# Substitutions in a minibinder for a DUF1987 domain-containing protein

The target is a DUF1987 domain-containing protein from Bacteroidota.

Target sequence: MDVLSIKGTSQYPEVLLNKKKGSLEFSGNSLPEDAKGFFEPIIDWINDYIQSPCEQTTISFRMIYYNTPSSKIIFQLLKKFEGIQKNEQSKVLVHWYYADDDIDMREAGGDYSENVKIPFKLIAYKE

Starting binder, the first parent: QEEDEDDRDFEKLLIRLQKYIANKPHEFFRDAIEELAEEAGGDPEEFIDRLEEYIRRYDDEVDKPFLLMLLKKVKRKAKKKKKQ

Predicted starting complex, target first:
């Protein structure tokens, strides 16, 4: 499927993945009881996308909160995209949004940026 | 007065890290974590240092970098509390 869309809830993020645009968007809360199970279709979509990626790929995070298993999966996803940028298959850019008073979320974006070789734009917003 | 939310946040993060490492699918970490905690003698900074040393020997190209990133966050929060 060219587009994967998952409606967000208080425990599961909103997800919008578009192969033709090279766009991945994640927002809201991620508190799944089974993070591997929830993210499995997303990982499958990504594994298919990276076989023939767009020349430019934009990954946007506007998360309010996520648990540690979700944090690990985010890292794993970013490592996959680091791979296609290193191989010059796609120019990857991460837009990391954080509420301007959410210091922990800003630091989280910085931590990921320091540990994957993908350009990050850390973007503050007002609630 | 009673409990500082920052102190509880740091302790919660440390507990979550321990549980994550010990629980799945790296269950053998649980015994190692208990040994590291005993060697640290209840000192959180010594425990964190020993845990880092243990993680650096771990041979996993995905879990190891993630665990080191998570541990760096724990160290940063501990450092902030110490300077307050």
């Amino acid at each position: 499927m060219d587009v994967l869309s998952i409606k967000g809830t208080s425990q599961y993020p909103e997800v919008l993945l578009n192969k033709k645009k090279g766009s991945l968007e994640f927002s809201g809360n991620s508190l799944p009881e089974d993070a591997k199970g929830f993210f499995e279709p997303i990982i499958d979509w990504i594994n298919d996308y990276i076989q023939s990626p767009c020349e430019q790929t934009t990954i946007s995070f506007r998360m309010i909160y996520y648990n540690t298993p979700s944090s690990k999966i985010i890292f794993q996803l970013l490592k996959k995209f680091e791979g296609i940028q290193k191989n010059e298959q796609s120019k990857v850019l991460v837009h990391w949004y954080y509420a301007d008073d959410d210091i922990d979320m800003r630091e989280a974006g910085g931590d990921y940026s320091e540990n994957v070789k993908i350009p990050f734009k850390l973007i503050a917003y007002k609630e | 007065q009673e409990e500082d939310e920052d102190d509880r946040d740091f302790e919660k993060l440390l507990i979550r890290l321990q549980k994550y490492i010990a629980n799945k699918p790296h269950e053998f970490f649980r015994d190692a974590i208990e040994e590291l905690a005993e060697e640290a003698g209840g000192d959180p900074e010594e425990f964190i240092d020993r845990l880092e040393e243990y993680i650096r020997r771990y041979d996993d190209e995905v879990d190891k970098p993630f665990l080191l990133m998570l541990l760096k966050k724990v160290k940063r929060k501990a450092k902030k509390k110490k300077k307050q």

All complexes here are modeled, so both structures and binding outcomes are predictions rather than measurements.

## Y20H and K72A

Binder Tyr20, in helix 1, hydrogen-bonds to and rests against target Lys72, while the binder's own Lys72, in helix 4, pairs with target Glu114. What follows from histidine and alanine here?

Prediction: The mutant ranks worse than the parent and has no reliable placement. Losing either polar interaction could be responsible.

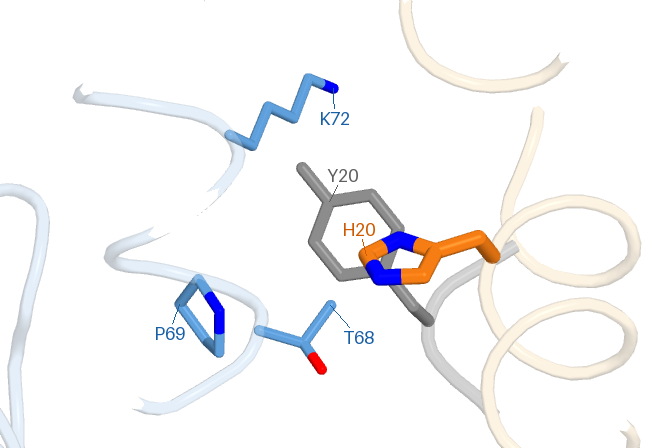
Y20H near target Thr68, Pro69 and Lys72, with the old side chain gray, the new one orange and target residues blue. Dashes in these pictures mark polar contacts in a single prediction; the text counts only contacts that most of the models share.

## P65A, F66R and R76I

In binder helix 4, Pro65 touches target Phe75, Phe66 lies against target Ser71, Lys72 and Phe75, and Arg76 forms salt bridges with target Glu107 and Asp111. How does replacing all three fare?

Prediction: Predicted binding is weaker, and the pose is uncertain. Arginine may be poorly suited beside target Lys72 and Phe75, but its effect is not isolated.

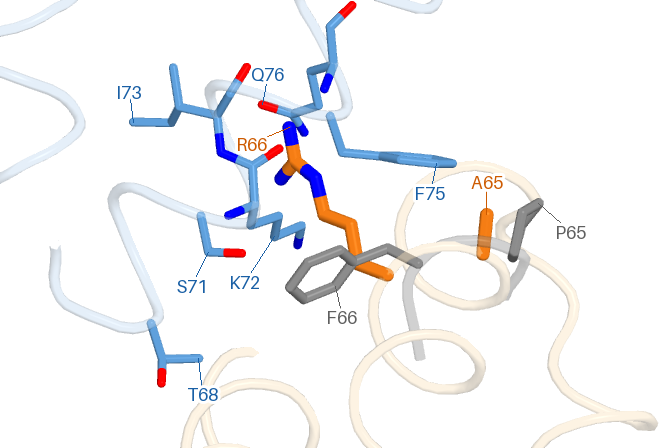
F66R and P65A overlaid on the parent's pose, near target Ser71, Lys72 and Phe75.

## Q1S and K83A

Binder Gln1 and Lys83, at opposite ends of the chain, make no lasting target contact. What do smaller residues do?

Prediction: The ranking is about the same, so the parent stays. Neither new residue engages the target, and binder Tyr20 loses its hydrogen bond to target Lys72 without evident cost.

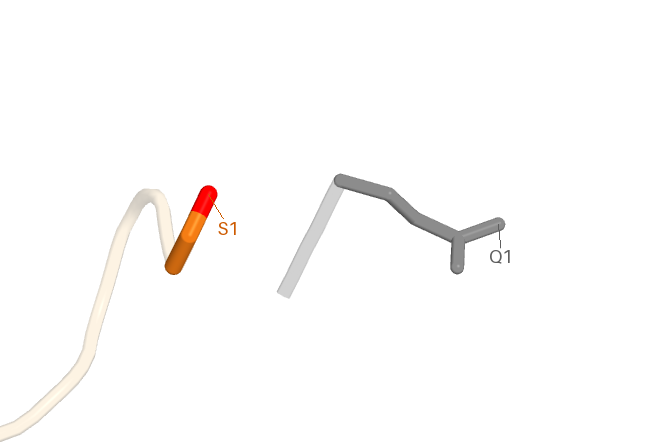
Q1S with the parent overlaid on the new pose and no target residue close enough to draw.

## N23F and K73S

Binder Asn23, in helix 1, has no steady partner, and Lys73, in helix 4, only grazes target Asp111. How do phenylalanine and serine compare?

Prediction: This mutant outperforms the parent in silico and replaces it. Phe23 still lacks a steady contact and Ser73 only brushes Asp111, so the contacts do not explain the gain.

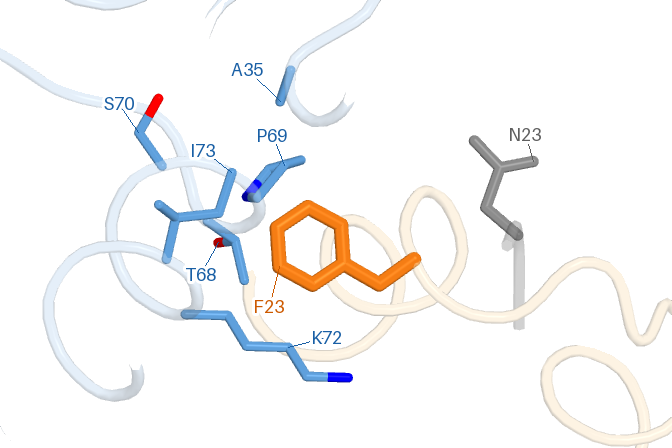
N23F near target Pro69, Lys72 and Ile73, with the previous parent overlaid on the new pose.

## F66I and K77R

Binder Phe66 sits against target Ser71, Lys72 and Phe75, and Lys77, farther along helix 4, pairs with target Asp104. What happens when one stays hydrophobic and the other positively charged?

Prediction: The predicted effect is strongly negative, with no dependable pose. Branched isoleucine may be unable to replace a flat aromatic ring, though K77R could contribute.

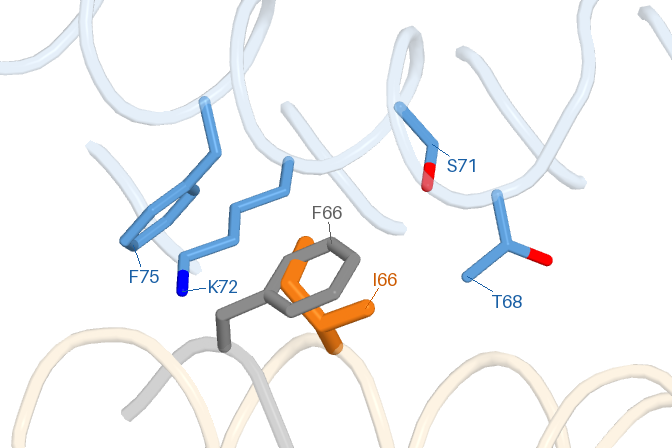
F66I beside target Thr68, Ser71, Lys72 and Phe75.

## K19D and M69H

Binder Lys19, in helix 1, has no stable contact, whereas Met69, in helix 4, nestles among target Phe75, Asp111, Tyr112 and Asn115. How do aspartate and histidine fare?

Prediction: The pair is expected to reduce affinity, and the new contacts are unresolved. A rigid, polar histidine ring plausibly fits this partly aromatic site less well than flexible methionine.

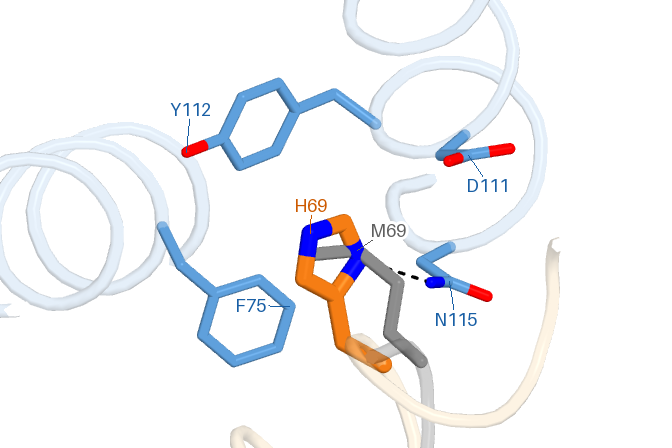
M69H among target Phe75, Asp111, Tyr112 and Asn115.

## F23L and M69Q

Binder Phe23 has no steady partner, while Met69 contacts target Phe75, Asp111, Tyr112 and Asn115. What do leucine and glutamine bring?

Prediction: The mutant ranks far worse and cannot be placed reliably. Glutamine approximates methionine's length, suggesting that position 69 needs hydrophobic character, although F23L may share the blame.

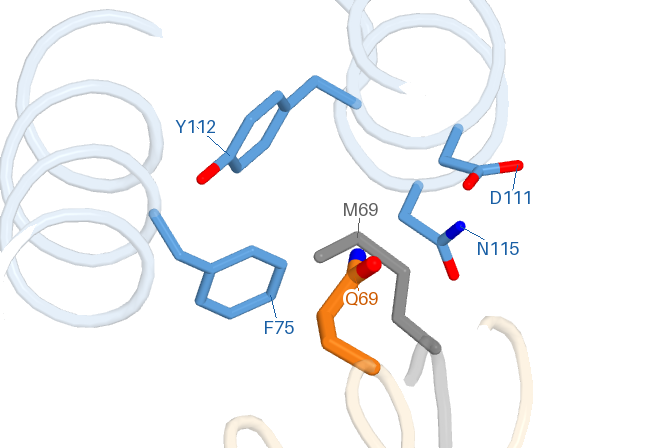
M69Q overlaid on the parent's pose, near target Phe75, Asp111, Tyr112 and Asn115.

## R16Q, K19E and R56S

Binder Arg16, in helix 1, skims target Thr68, while binder Lys19 and Arg56 (helix 3) make no lasting contact. What comes of replacing these positive charges?

Prediction: Predicted binding is stronger, and all three substitutions carry forward. Glu19 lies against target Thr68 and hydrogen-bonds to its side chain and backbone, probably driving the gain. Binder Phe66 also reaches Thr68, while Gln16 still only skims it and Ser56 remains unengaged.

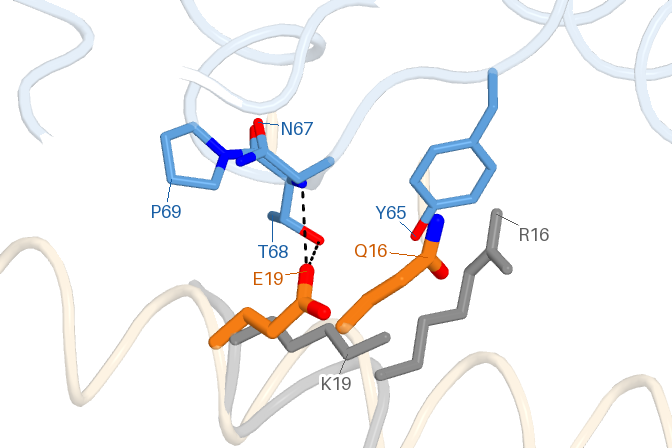
K19E and R16Q near target Tyr65, Asn67, Thr68 and Pro69.

## E19A, D63L and P65A

Binder Glu19 hydrogen-bonds to target Thr68. In helix 4, Asp63 pairs with target Lys72 and Pro65 touches target Phe75. How do alanines and a leucine compare?

Prediction: The mutant underperforms in silico. Leu63 meets Lys72, and binder Ala65 and Val62 touch Phe75, but Ala19 and binder Phe66 lose contact with Thr68. The added nonpolar contacts apparently cannot offset the lost polar ones.

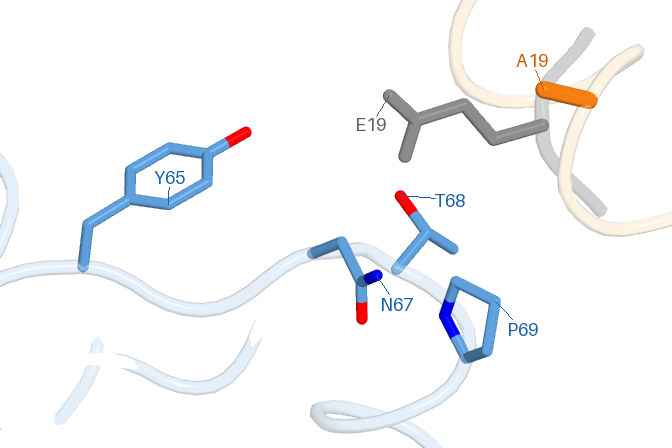
E19A near target Tyr65, Asn67, Thr68 and Pro69.

## D6L and V62L

Binder Asp6, in helix 1, has no stable contact, and Val62, in helix 4, leans on target Gln76. What does leucine at both positions do?

Prediction: The predicted effect is positive, making this the new parent. Leu62 keeps the Gln76 contact and Leu6 gains none. The longer side chain at 62 may fit better, but the contacts leave the reason open.

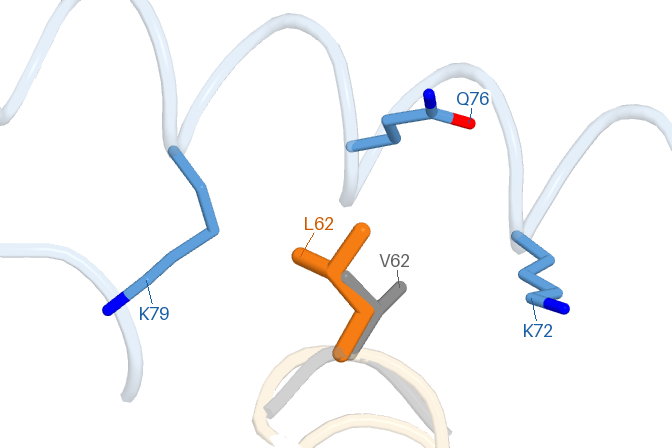
V62L near target Lys72, Gln76 and Lys79.

## P65H and F66I

Binder Pro65 and Phe66 both touch target Phe75, and Phe66 also meets target Thr68, Ser71 and Lys72. How do histidine and isoleucine rank?

Prediction: They rank far worse, without a trustworthy pose. Both mutants containing F66I fall sharply, which points to the lost ring, though neither tests it alone.

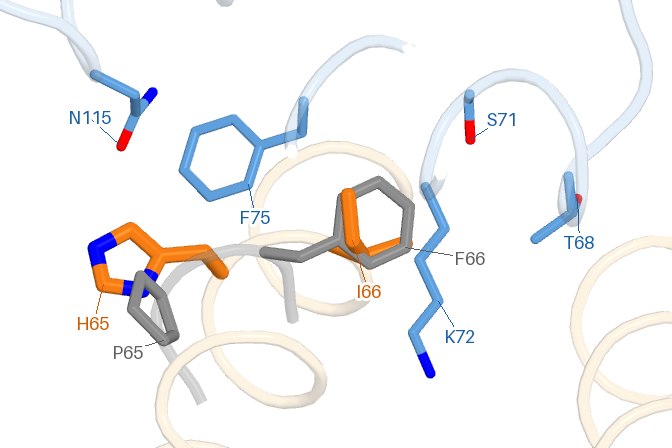
F66I and P65H near target Thr68, Ser71, Lys72 and Phe75.

## K24D and P65D

Binder Lys24, in a loop, lies close to the likewise positive target Lys72, and binder Pro65 rests on target Phe75. What does aspartate at each position do?

Prediction: The pair is expected to enhance affinity and is kept. Asp24 forms a salt bridge with Lys72, and Asp65 maintains the Phe75 contact. Binder Phe23 and Leu62 also gain contacts with target Lys36 and Phe75, respectively. Turning repulsion into attraction is the likeliest explanation.

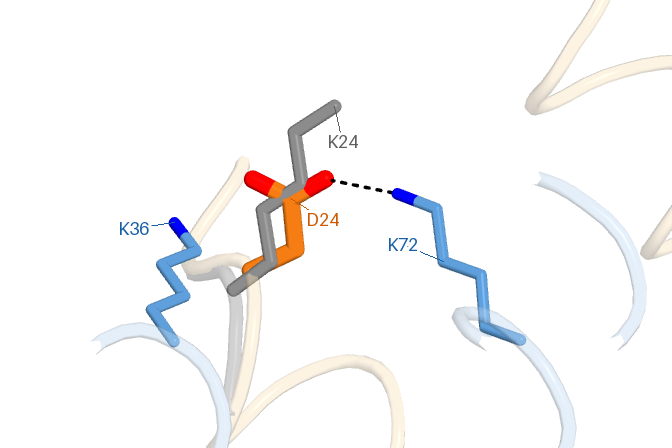
K24D near target Lys36 and Lys72.

## D65G and R76E

Binder Asp65 touches target Phe75, and binder Arg76 now forms salt bridges with target Asp111 and Glu114. What follows from removing one side chain and reversing the other's charge?

Prediction: Predicted binding is essentially unchanged, and the parent stays. Gly65 hardly reaches Phe75, and Glu76 sits near the similarly negative Glu114. These contacts would suggest a penalty, so the original interactions may contribute little.

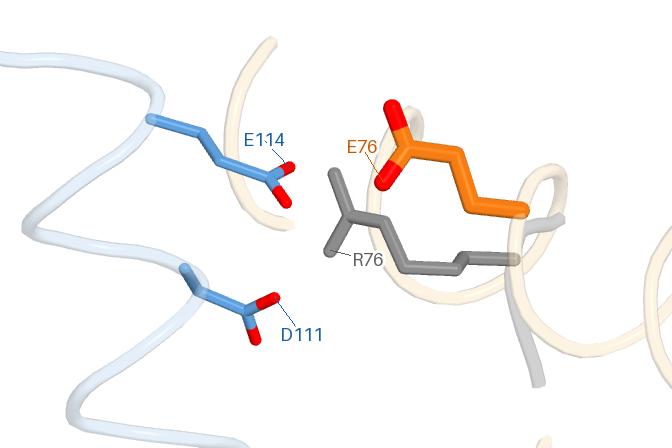
R76E near target Asp111 and Glu114.

## I33V and D63S

Binder Ile33, in helix 2, has no steady target contact, while Asp63 forms a salt bridge with target Lys72. How do valine and serine fare?

Prediction: The mutant ranks better and becomes the parent. Ser63 hydrogen-bonds to Lys72, binder Tyr20 regains its own hydrogen bond there, and Val33 stays unengaged. With binder Asp24 already supplying a countercharge, a small neutral partner may suit this lysine.

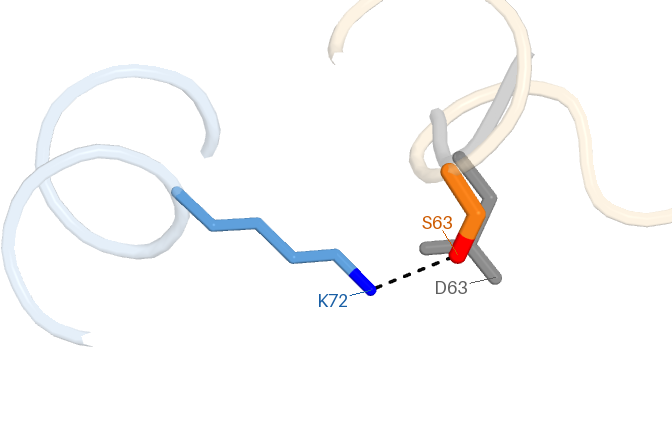
D63S beside target Lys72.

## E19R, F23P and D24E

Binder Glu19 hydrogen-bonds to target Thr68, Phe23 now lies against target Lys36, Pro69, Lys72 and Ile73, and Asp24 pairs with target Lys72. What happens when all three change?

Prediction: Predicted binding is much weaker. Arg19 touches target Pro69 instead, while Pro23 and Glu24 hold no steady contact. Binder Tyr20 gains a Thr68 contact but loses its Lys72 hydrogen bond, and binder Arg76 and Lys77 lose contacts with target Glu114 and Glu107, respectively. Proline may distort helix 1, compounding the lost polar interactions.

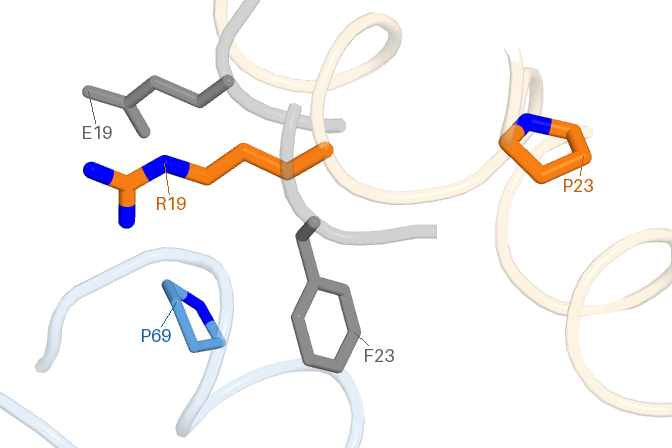
E19R and F23P near target Pro69, with the parent overlaid on the new pose.

## F66H and M69N

Binder Phe66 covers target Thr68, Ser71, Lys72 and Phe75, while binder Met69 meets target Phe75, Asp111, Tyr112 and Asn115. How do histidine and asparagine compare?

Prediction: The mutant underperforms by a wide margin in silico, and its placement is uncertain. Smaller, more polar side chains probably undo the hydrophobic packing around Phe75.

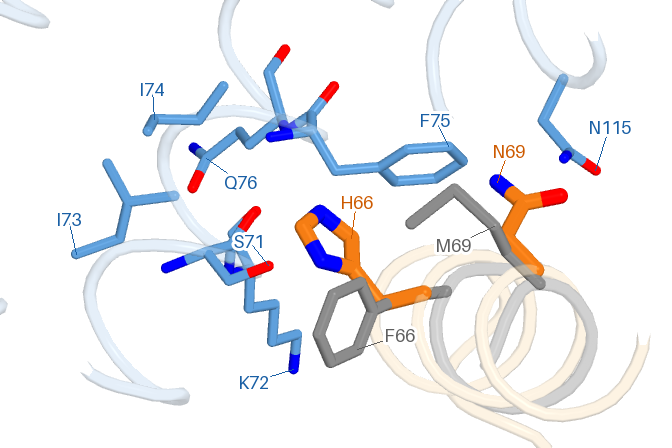
F66H and M69N overlaid on the parent's pose, near target Ser71, Lys72, Phe75 and Asn115.

## The final design and what this target favors

The best design carries D6L, R16Q, K19E, N23F, K24D, I33V, R56S, V62L, D63S, P65D and K73S. It ranks far better than the start and has a confidently predicted interface.

Final binder: QEEDELDRDFEKLLIQLQEYIAFDPHEFFRDAVEELAEEAGGDPEEFIDRLEEYISRYDDELSKDFLLMLLKSVKRKAKKKKKQ

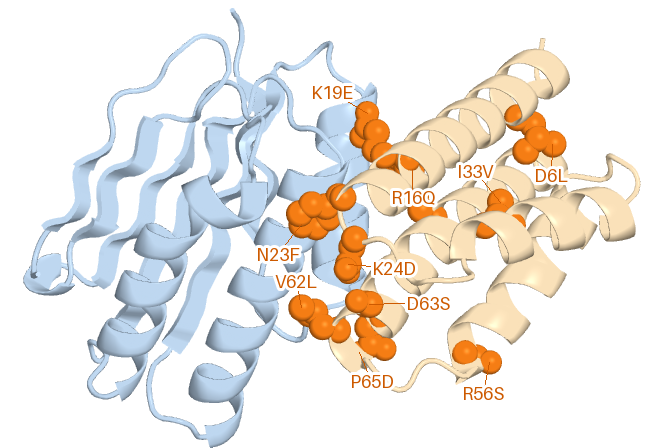
The final complex, with the target pale blue, the binder pale orange and side chains that differ from the start as orange spheres.

The predictions favor an aromatic Phe66 and a flexible, hydrophobic Met69 in binder helix 4, joined by Leu62 around target Phe75. They also favor binder Glu19 for hydrogen bonds to target Thr68, and binder Phe23 for packing near target Pro69 and Ile73. Target Lys72 appears best served by an acidic binder Asp24, with hydrogen bonds from Tyr20 and Ser63.

Binder positions 65 and 76 and the chain ends seem more tolerant. The predictions argue against polar replacements at 66 or 69, isoleucine at 66, proline at 23, loss of the hydrogen bonds at 19, and positive charge beside target Lys72. Because every mutant combines substitutions, each of these preferences remains an inference.